# Varying a nanobody against a Bacillota nucleotidyltransferase domain

A helical methionine, surrounded by hydrophobic nanobody side chains, marked the modelled binding site on the target, a polymerase beta nucleotidyltransferase domain-containing protein from Bacillota.

Target sequence: MNFGISSKSMEMIINTLMGKKEIEKAAIFGSRSMGNYKNGSDIDIVVYGTYITQEIVNQLSIELNELLPLPYYFDIVHYEALTHDGLKEHIDKFSKTFYNIKS

Starting nanobody: QVQLQESGGGLVQAGGSLRLSCAASERSIIFYRMGWYRQAPGKEREFVATIRPNGNTRYADSVKGRFTISRDNAKNTVYLQMNSLKPEDTAVYYCAALDLGSYVADIYWGQGTQVTVSS

This is the structural model for those sequences.
């Protein structure tokens, strides 16, 4: 399952995440994780890590949306900074991990 | 799970060469996309080179023509030959193994080796 994301695009996303050591895990959530997305749907990514700052989230968003040649729109959230229980529950139930630091 | 240990870093003058080694244990490197990444002070960690299980290689533009990634399956070791070194190549160099077989990119990092290029 590739969430409607090409292999070349996924490689670019993964390399971008690997550049930020504070990011320990990442998952797709929202419509693309549930298979009900439309063409042009945002790619919703949740990133995990206690040391992730808002500046890191902003930098990641700029890289994915503006700097890299990716034909998608990305919405990036930091799991540990979320205060909305409904969104946390959705992510816990339905997100699909695609990136995971093991060691 | 695969464990990675880098070696071969050190101090070298500009124009010089170094060869980095990444010794793997617990699993064979043939199952992974192996790569080198580097982090200079105050910068994000950046991609340097990768070698796929099928042997295909790819390089960052900044090192193309100067660096060569290779592997020795019998020694379970990946190498980075670095020629024509520049002060801009100064960084901690990390070996990474990427397990892409389950559609989840599981990333395994080594501990890093320091390369310092003096002018």
């Amino acid at each position: 399952m590739n969430f409607g994301i090409s292999s070349k695009s996924m490689e670019m996303i993964i390399n971008t995440l690997m550049g930020k050591k504070e990011i320990e895990k990442a998952a797709i959530f929202g419509s693309r994780s549930m298979g009900n997305y439309k063409n042009g749907s945002d790619i919703d990514i949740v990133v995990y890590g206690t040391y992730i700052t808002q500046e890191i989230v902003n930098q990641l968003s700029i890289e994915l949306n503006e700097l890299l040649p990716l034909p998608y729109y990305f919405d990036i959230v930091h799991y540990e900074a979320l205060t909305h229980d409904g969104l946390k529950e959705h992510i816990d139930k339905f997100s699909k991990t695609f990136y995971n630091i093991k060691s | 799970q695969v464990q990675l240990q880098e070696s071969g870093g050190g101090l070298v003058q500009a124009g010089g060469s170094l060869r980095l080694s990444c010794a793997a244990s617990e699993r064979s490197i043939i199952f992974y996309r192996m790569g080198w990444y580097r982090q200079a002070p105050g910068k994000e960690r950046e991609f340097v080179a990768t070698i796929r299980p099928n042997g295909n290689t790819r390089y960052a533009d900044s090192v193309k023509g100067r660096f060569t990634i290779s592997r020795d399956n019998a020694k379970n070791t990946v190498y980075l030959q670095m020629n024509s070194l520049k002060p801009e190549d100064t960084a901690v160099y990390y070996c990474a193994a990427l397990d892409l077989g389950s559609y989840v990119a599981d990333i395994y990092w080594g501990q890093g080796t320091q390369v310092t290029v003096s002018s």

All structures, and each change's effect on binding, were computed rather than measured. Numbering runs sequentially along each chain, without an antibody scheme.

That methionine, Met18, touched the nanobody's Tyr37, Leu98, Ile107 and Trp109. Nearby, the CDR3 loop paired its backbone with a target strand, while the nanobody's Arg33, Arg52 and Arg58 formed salt bridges with target Glu11. Each trial made one replacement in the working design, meaning the best nanobody so far.

## Trial 1: Ile107

Leucine went in place of Ile107, a CDR3 residue that rested against target Met18, Tyr99 and Ile101 and shared backbone hydrogen bonds with target Asn100 and Lys102. In silico, the variant's affinity declined sharply relative to the working design.

Leucine kept those contacts, but the framework lost hydrogen bonds to target Asn15 and Met18 and packing against Lys20. New bonds from Arg33 to target Asn15 and from Trp109 to target Ser103 apparently did not compensate. Moving the side chain's branch point may have altered how the nanobody sat.

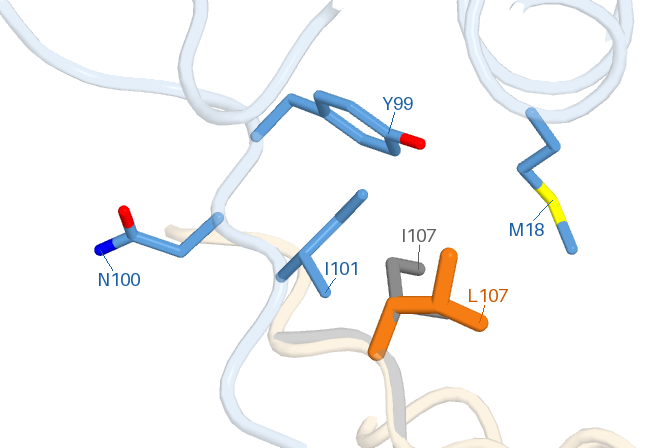
Leucine (orange) in place of Ile107 (gray), with target Met18, Tyr99, Asn100 and Ile101 (blue). Dashes in these pictures mark polar contacts in a single prediction; a bond that most other predictions lack is treated as absent in the text.

## Trial 2: Arg33

Glycine was tried in place of Arg33 in CDR1, which lay against target Glu11 in a salt bridge. With this replacement applied, predicted binding was greatly reduced.

The variant could not be placed reliably on the target. Glycine removed a complementary charge and may also have loosened the loop.

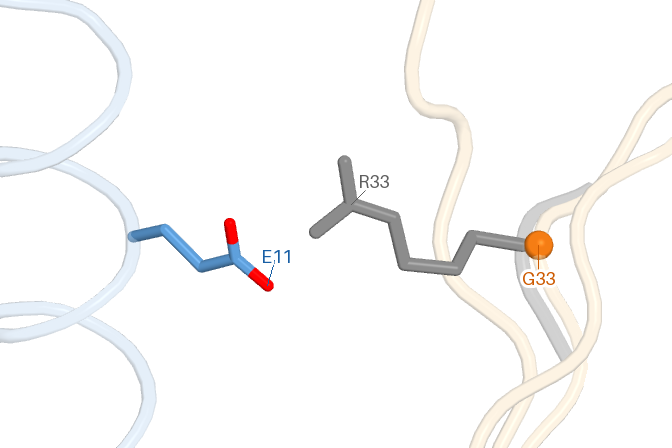
Glycine in place of Arg33, overlaid on the earlier pose beside target Glu11.

## Trial 3: Ile107

Threonine in place of Ile107 put a hydroxyl where the nanobody met target Met18, Tyr99 and Ile101. What it produced was far weaker computed binding.

No dependable bound arrangement emerged. Threonine branches like isoleucine but is smaller and polar, which probably suited this hydrophobic patch poorly.

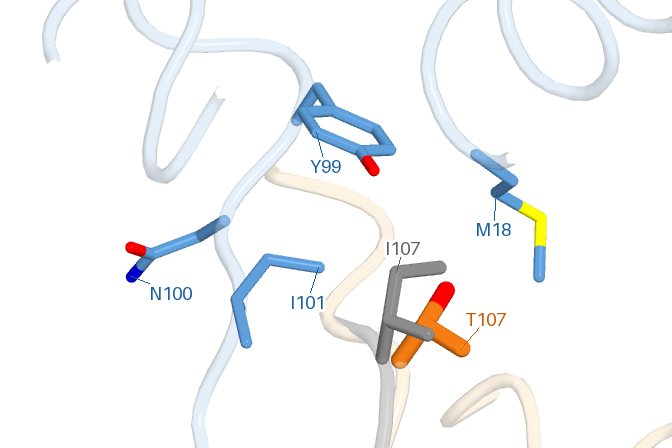
Threonine in place of Ile107, overlaid on the earlier pose with target Met18 and Tyr99 to Ile101.

## Trial 4: Tyr108

Leucine went in place of Tyr108 in CDR3, whose ring neighbored target Lys102 and pressed against it. Should this replacement be made, the prediction ran, recognition of the target would deteriorate severely.

The variant's position was uncertain. A flat ring can support lysine's long hydrocarbon stem, and leucine may have offered a poorer surface.

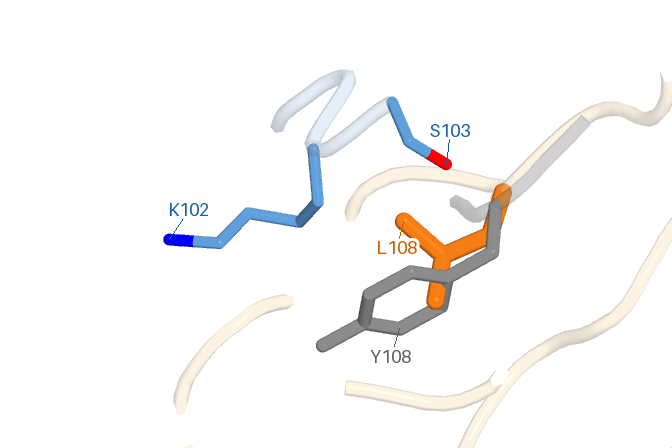
Leucine in place of Tyr108, overlaid on the earlier pose near target Lys102 and Ser103.

## Trial 5: Tyr103

Asparagine was put in place of Tyr103, a CDR3 residue that only grazed target Met1 and Phe98. In silico, affinity fell far below that of the working design.

Asparagine hydrogen-bonded to the backbone of target Met1, while the nanobody's Trp109 lost its backbone pairing with target Ser103. That loss may have mattered, though it hardly explained so large a drop.

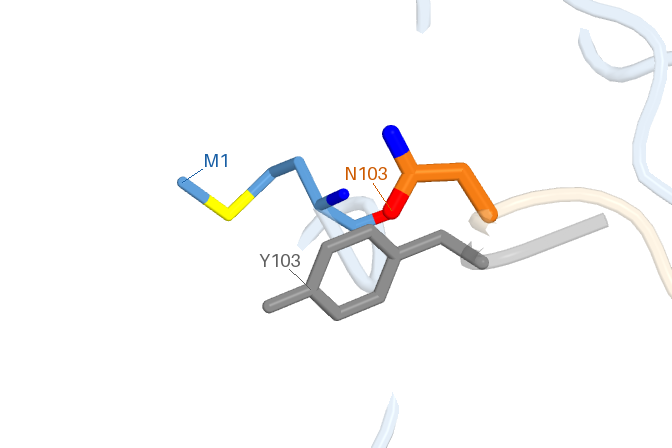
Asparagine in place of Tyr103, with target Met1.

## Trial 6: Asn54

Aspartate in place of Asn54 added a negative charge at a CDR2 position with no consistent target contact. With this replacement applied, predicted binding was enhanced, and the variant became the working design.

Asp54 made no lasting contact either, so the interface did not explain the gain. Its charge might have steadied a loop close to the nanobody's Arg52.

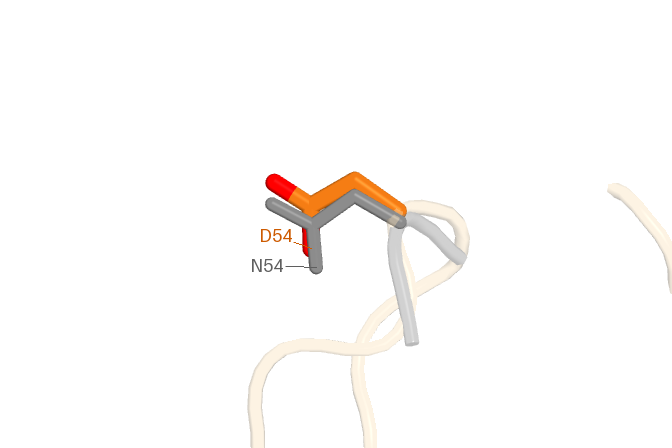
Aspartate in place of Asn54, with no target residue close enough to draw.

## Trial 7: Tyr32

Leucine went in place of Tyr32, a CDR1 residue without a regular partner on the target. What it produced was tighter modelled binding, and Leu32 was carried forward with Asp54.

Leucine likewise found no partner. An indirect effect on the neighboring Arg33 was conceivable, but the contacts gave no reason.

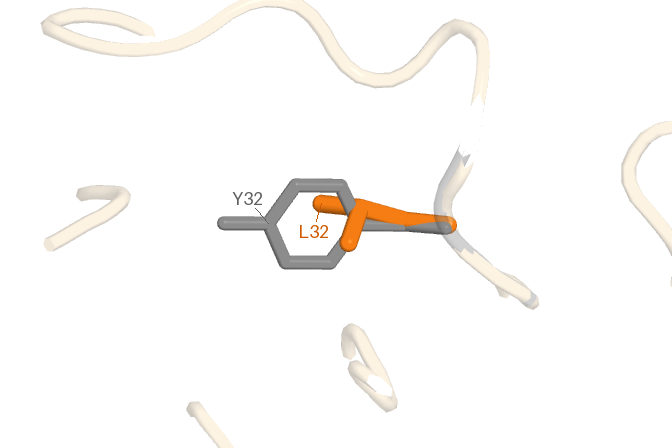
Leucine in place of Tyr32, with no target residue within drawing range.

## Trial 8: Leu98

Glycine was tried in place of Leu98, which reached from CDR3 to target Met18. Were this replacement made, recognition was expected to deteriorate greatly.

No trustworthy model of the complex resulted. Removing the side chain probably uncovered part of the methionine and made CDR3 more flexible.

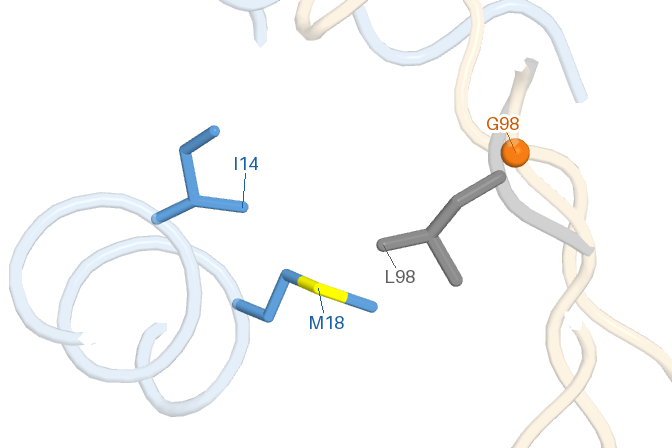
Glycine in place of Leu98, overlaid on the earlier pose with target Ile14 and Met18.

## Trial 9: Ile107

Proline went in place of Ile107, which both touched the target's Met18 patch and paired with the backbone of its Asn100 and Lys102. In silico, affinity declined steeply relative to the working design.

The binding geometry remained unresolved. Proline lacks the amide hydrogen used in strand pairing, so it probably disrupted backbone bonding as well as packing.

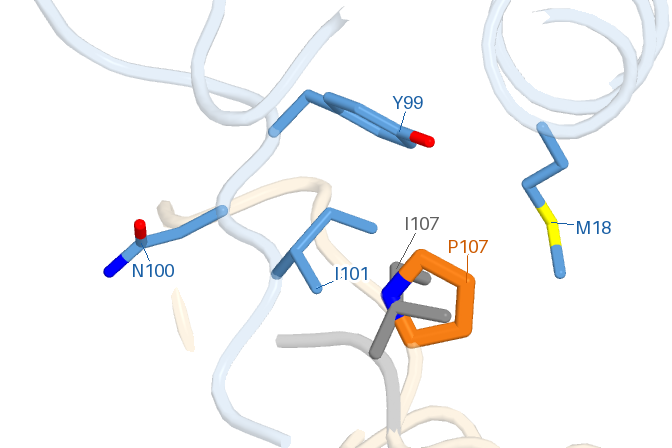
Proline in place of Ile107, overlaid on the earlier pose with target Met18 and Tyr99 to Ile101.

## Trial 10: Val104

Proline was put in place of Val104, which leaned from CDR3 onto Thr97 and Phe98 of the target strand. With this replacement applied, computed binding was much reduced.

Proline kept both contacts. However, the nanobody's Ala105 lost the packing it had by then with target Ile14, and Trp109 exchanged its backbone pairing with target Ser103 for a different hydrogen bond to that residue. Valine suits extended backbones, and proline's ring may have distorted this one.

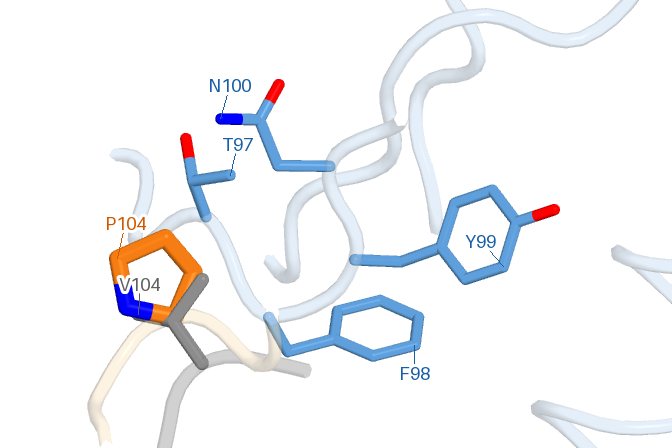
Proline in place of Val104, with target Thr97 to Asn100.

## Trial 11: Asp106

Tyrosine went in place of Asp106, a CDR3 residue lying against target Lys102. What it produced was much weaker predicted binding.

The new contacts could not be assigned with confidence. A small acidic side chain plausibly suited the neighboring lysine better than a bulky neutral ring, although no salt bridge had been seen.

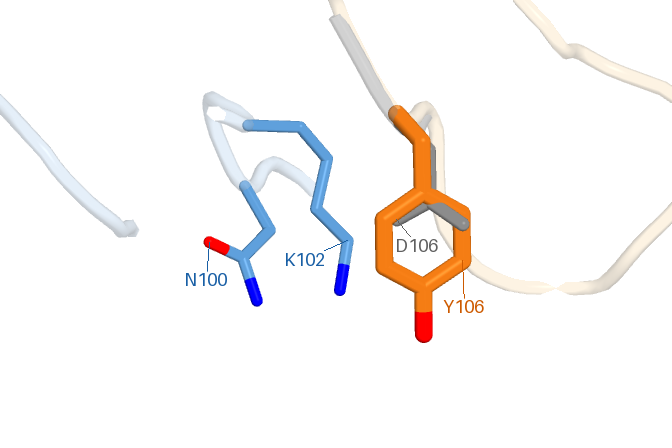
Tyrosine in place of Asp106, with target Asn100 and Lys102.

## Trial 12: Ile107

Leucine in place of Ile107, against target Met18, Tyr99 and Ile101, was now tried with Leu32 and Asp54 present. Should it be made here, the calculation indicated, recognition would deteriorate severely.

Leucine again preserved the local contacts, but framework Arg45 lost its hydrogen bonds to target Met18 and Gly19, and Phe47 left target Asn15. Both leucine trials thus suggested that a small change of shape could unsettle the framework's hold on the helix.

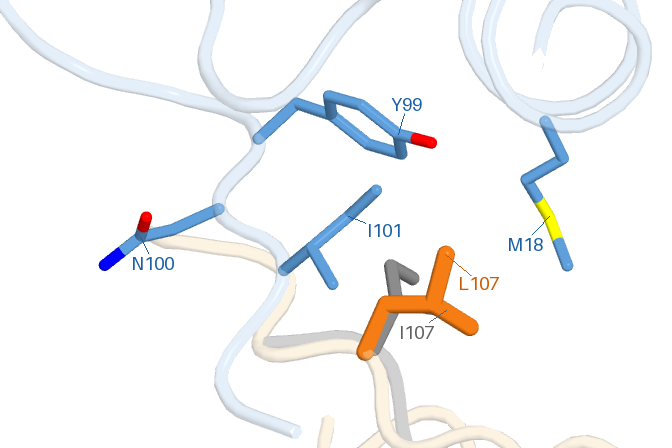
Leucine in place of Ile107, with target Met18 and Tyr99 to Ile101.

## Trial 13: Gly101

Serine went in place of Gly101, a CDR3 residue with no persistent target contact. In silico, affinity improved over the working design, and Ser101 joined Leu32 and Asp54.

Serine added no stable contact to account for this. Being less flexible than glycine, it may have helped hold the loop in its bound shape.

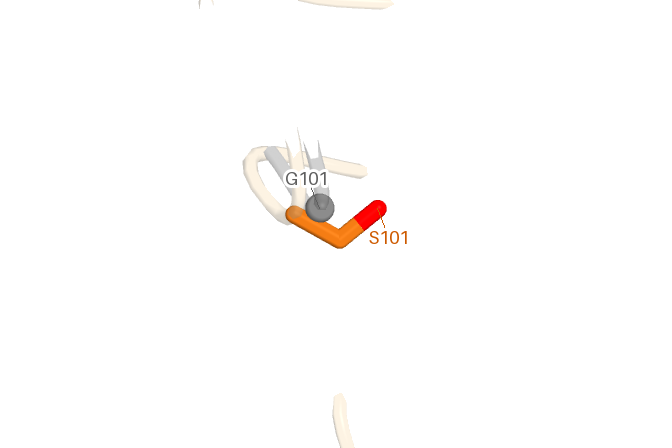
Serine in place of Gly101, with no target residue near enough to show.

## Trial 14: Val104

Proline in place of Val104, which touched target Thr97 and Phe98, was tested alongside Ser101. With this replacement applied, modelled binding was greatly reduced.

The direct contacts survived, and the nanobody's Ala105 again parted from target Ile14. That loss was common to both trials of this replacement, suggesting that proline displaced its neighbor.

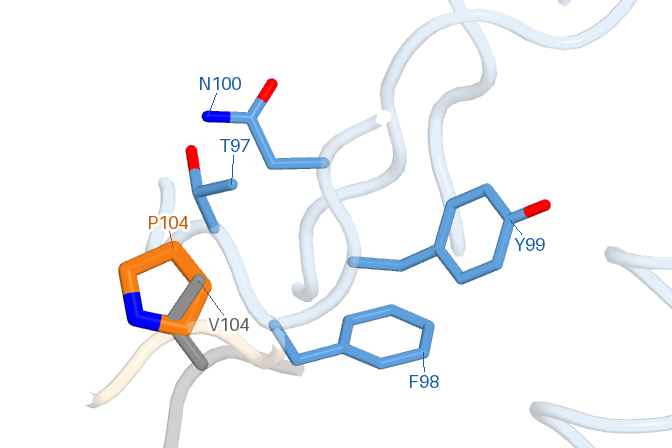
Proline in place of Val104, beside target Thr97 to Asn100.

## Trial 15: Tyr103

Aspartate went in place of Tyr103, which by now rested on target Met1 and Phe3. What it produced was essentially unaltered predicted binding, so the working design kept tyrosine.

Aspartate touched target Met1 and hydrogen-bonded to its backbone, perhaps offsetting the lost contact with Phe3.

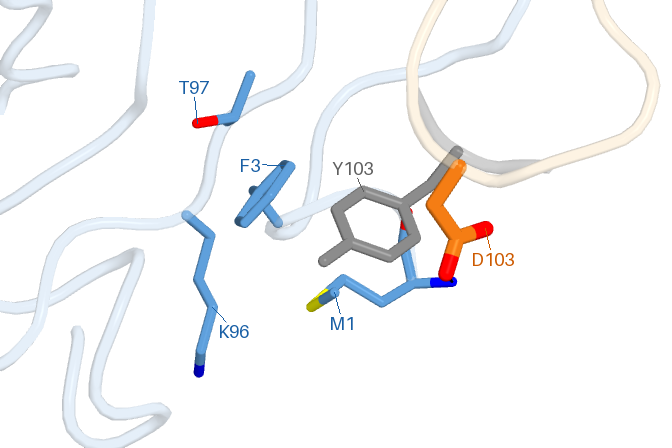
Aspartate in place of Tyr103, with target Met1, Phe3, Lys96 and Thr97.

## Trial 16: Tyr103

Arginine in place of Tyr103 brought a positive charge to the position touching target Met1 and Phe3. Were it made, recognition was expected to continue about unaltered, and tyrosine stayed.

Arginine lay against target Phe3, and the nanobody's Val104 gained contact with target Tyr99. Similar results from opposite charges implied little electrostatic preference here.

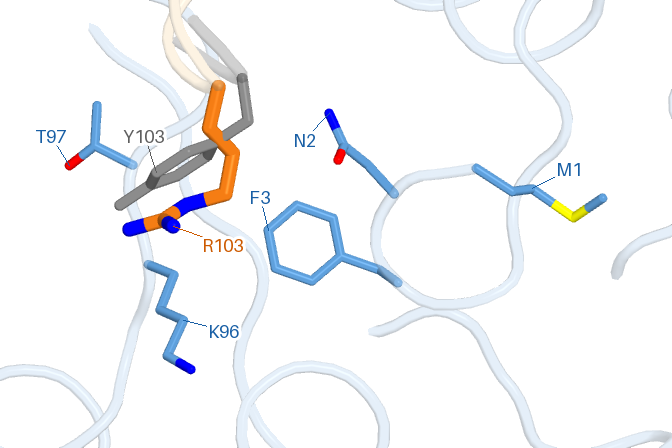
Arginine in place of Tyr103, with target Met1 to Phe3, Lys96 and Thr97.

## Trial 17: Tyr103

Methionine in place of Tyr103 offered target Met1 and Phe3 a flexible nonpolar chain instead of a ring. In silico, affinity was on par with the working design, which was retained.

Methionine only brushed target Met1, Asn2, Thr97 and Phe98. Close packing here therefore seemed dispensable in this version of the nanobody.

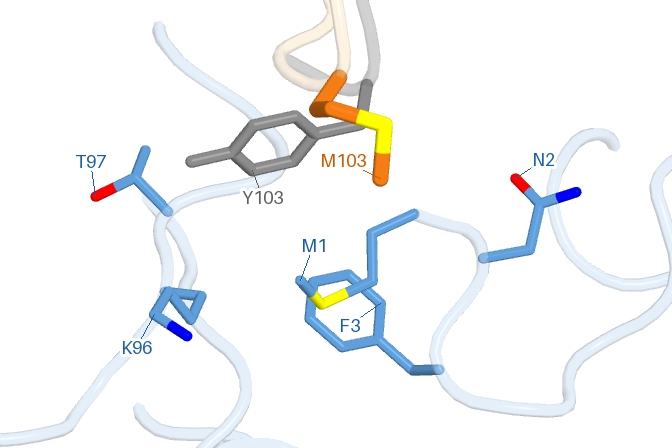
Methionine in place of Tyr103, with target Met1 to Phe3, Lys96 and Thr97.

## Trial 18: Asp106

Tryptophan went in place of Asp106, which contacted target Lys102. With this replacement applied, predicted binding was reduced.

Tryptophan touched both Asn100 and Lys102 of the target, but the nanobody's Trp109 lost its backbone bond with target Ser103. As with tyrosine, added bulk or lost charge may have outweighed any extra packing.

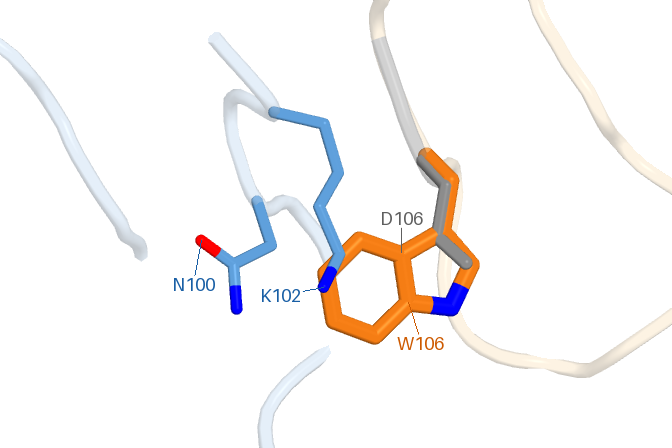
Tryptophan in place of Asp106, with target Asn100 and Lys102.

## Trial 19: Ile107

Glutamine was tried in place of Ile107, amid target Met18, Tyr99 and Ile101. Should this replacement be made, the prediction ran, recognition would deteriorate drastically.

No convincing placement was found. Burying a polar amide among nonpolar groups was probably costly, consistent with the threonine result.

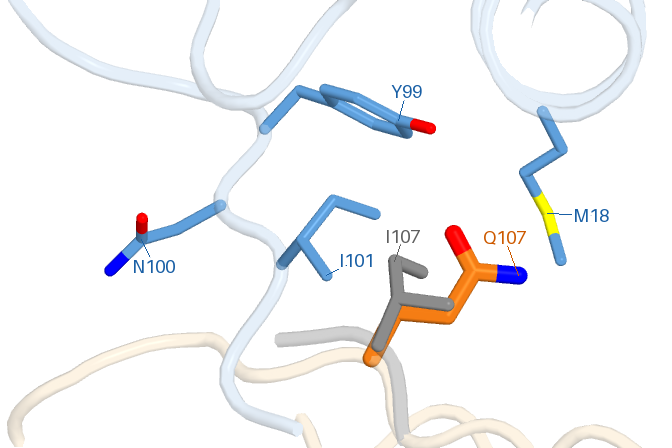
Glutamine in place of Ile107, overlaid on the earlier pose with target Met18 and Tyr99 to Ile101.

## The resulting design

The best design carried leucine in place of Tyr32, aspartate in place of Asn54 and serine in place of Gly101. Its predicted binding was far better than the starting nanobody's, and its interface was modelled with confidence.

Final sequence: QVQLQESGGGLVQAGGSLRLSCAASERSIIFLRMGWYRQAPGKEREFVATIRPDGNTRYADSVKGRFTISRDNAKNTVYLQMNSLKPEDTAVYYCAALDLSSYVADIYWGQGTQVTVSS

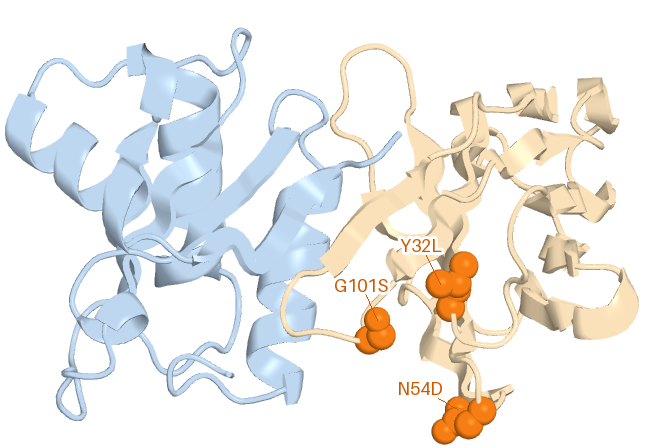
The whole final complex, with the target pale blue, the nanobody pale orange and the changed side chains as orange spheres.

## What this target wanted from a binder

The predictions favored an extended CDR3, paired with the target backbone through Ala105 and Ile107, and hydrophobic cover for target Met18. Isoleucine at nanobody position 107 far outperformed leucine, threonine, proline and glutamine. The nanobody also fared best with leucine at 98, valine at 104, a small acidic aspartate at 106, an aromatic tyrosine at 108, and arginine at 33 facing target Glu11. Its Tyr37, Glu44, Arg45, Phe47, Arg52, Arg58 and Trp109 also made contacts but were never varied.

Nanobody position 103 accepted aspartate, arginine or methionine in the final background, although asparagine fared very poorly in the starting one. The favored Leu32, Asp54 and Ser101 all lacked steady target contacts and presumably acted indirectly. Above all, the predictions argued against proline along the paired stretch, polar or reshaped side chains at 107, large aromatics at 106, and glycine at 33 or 98.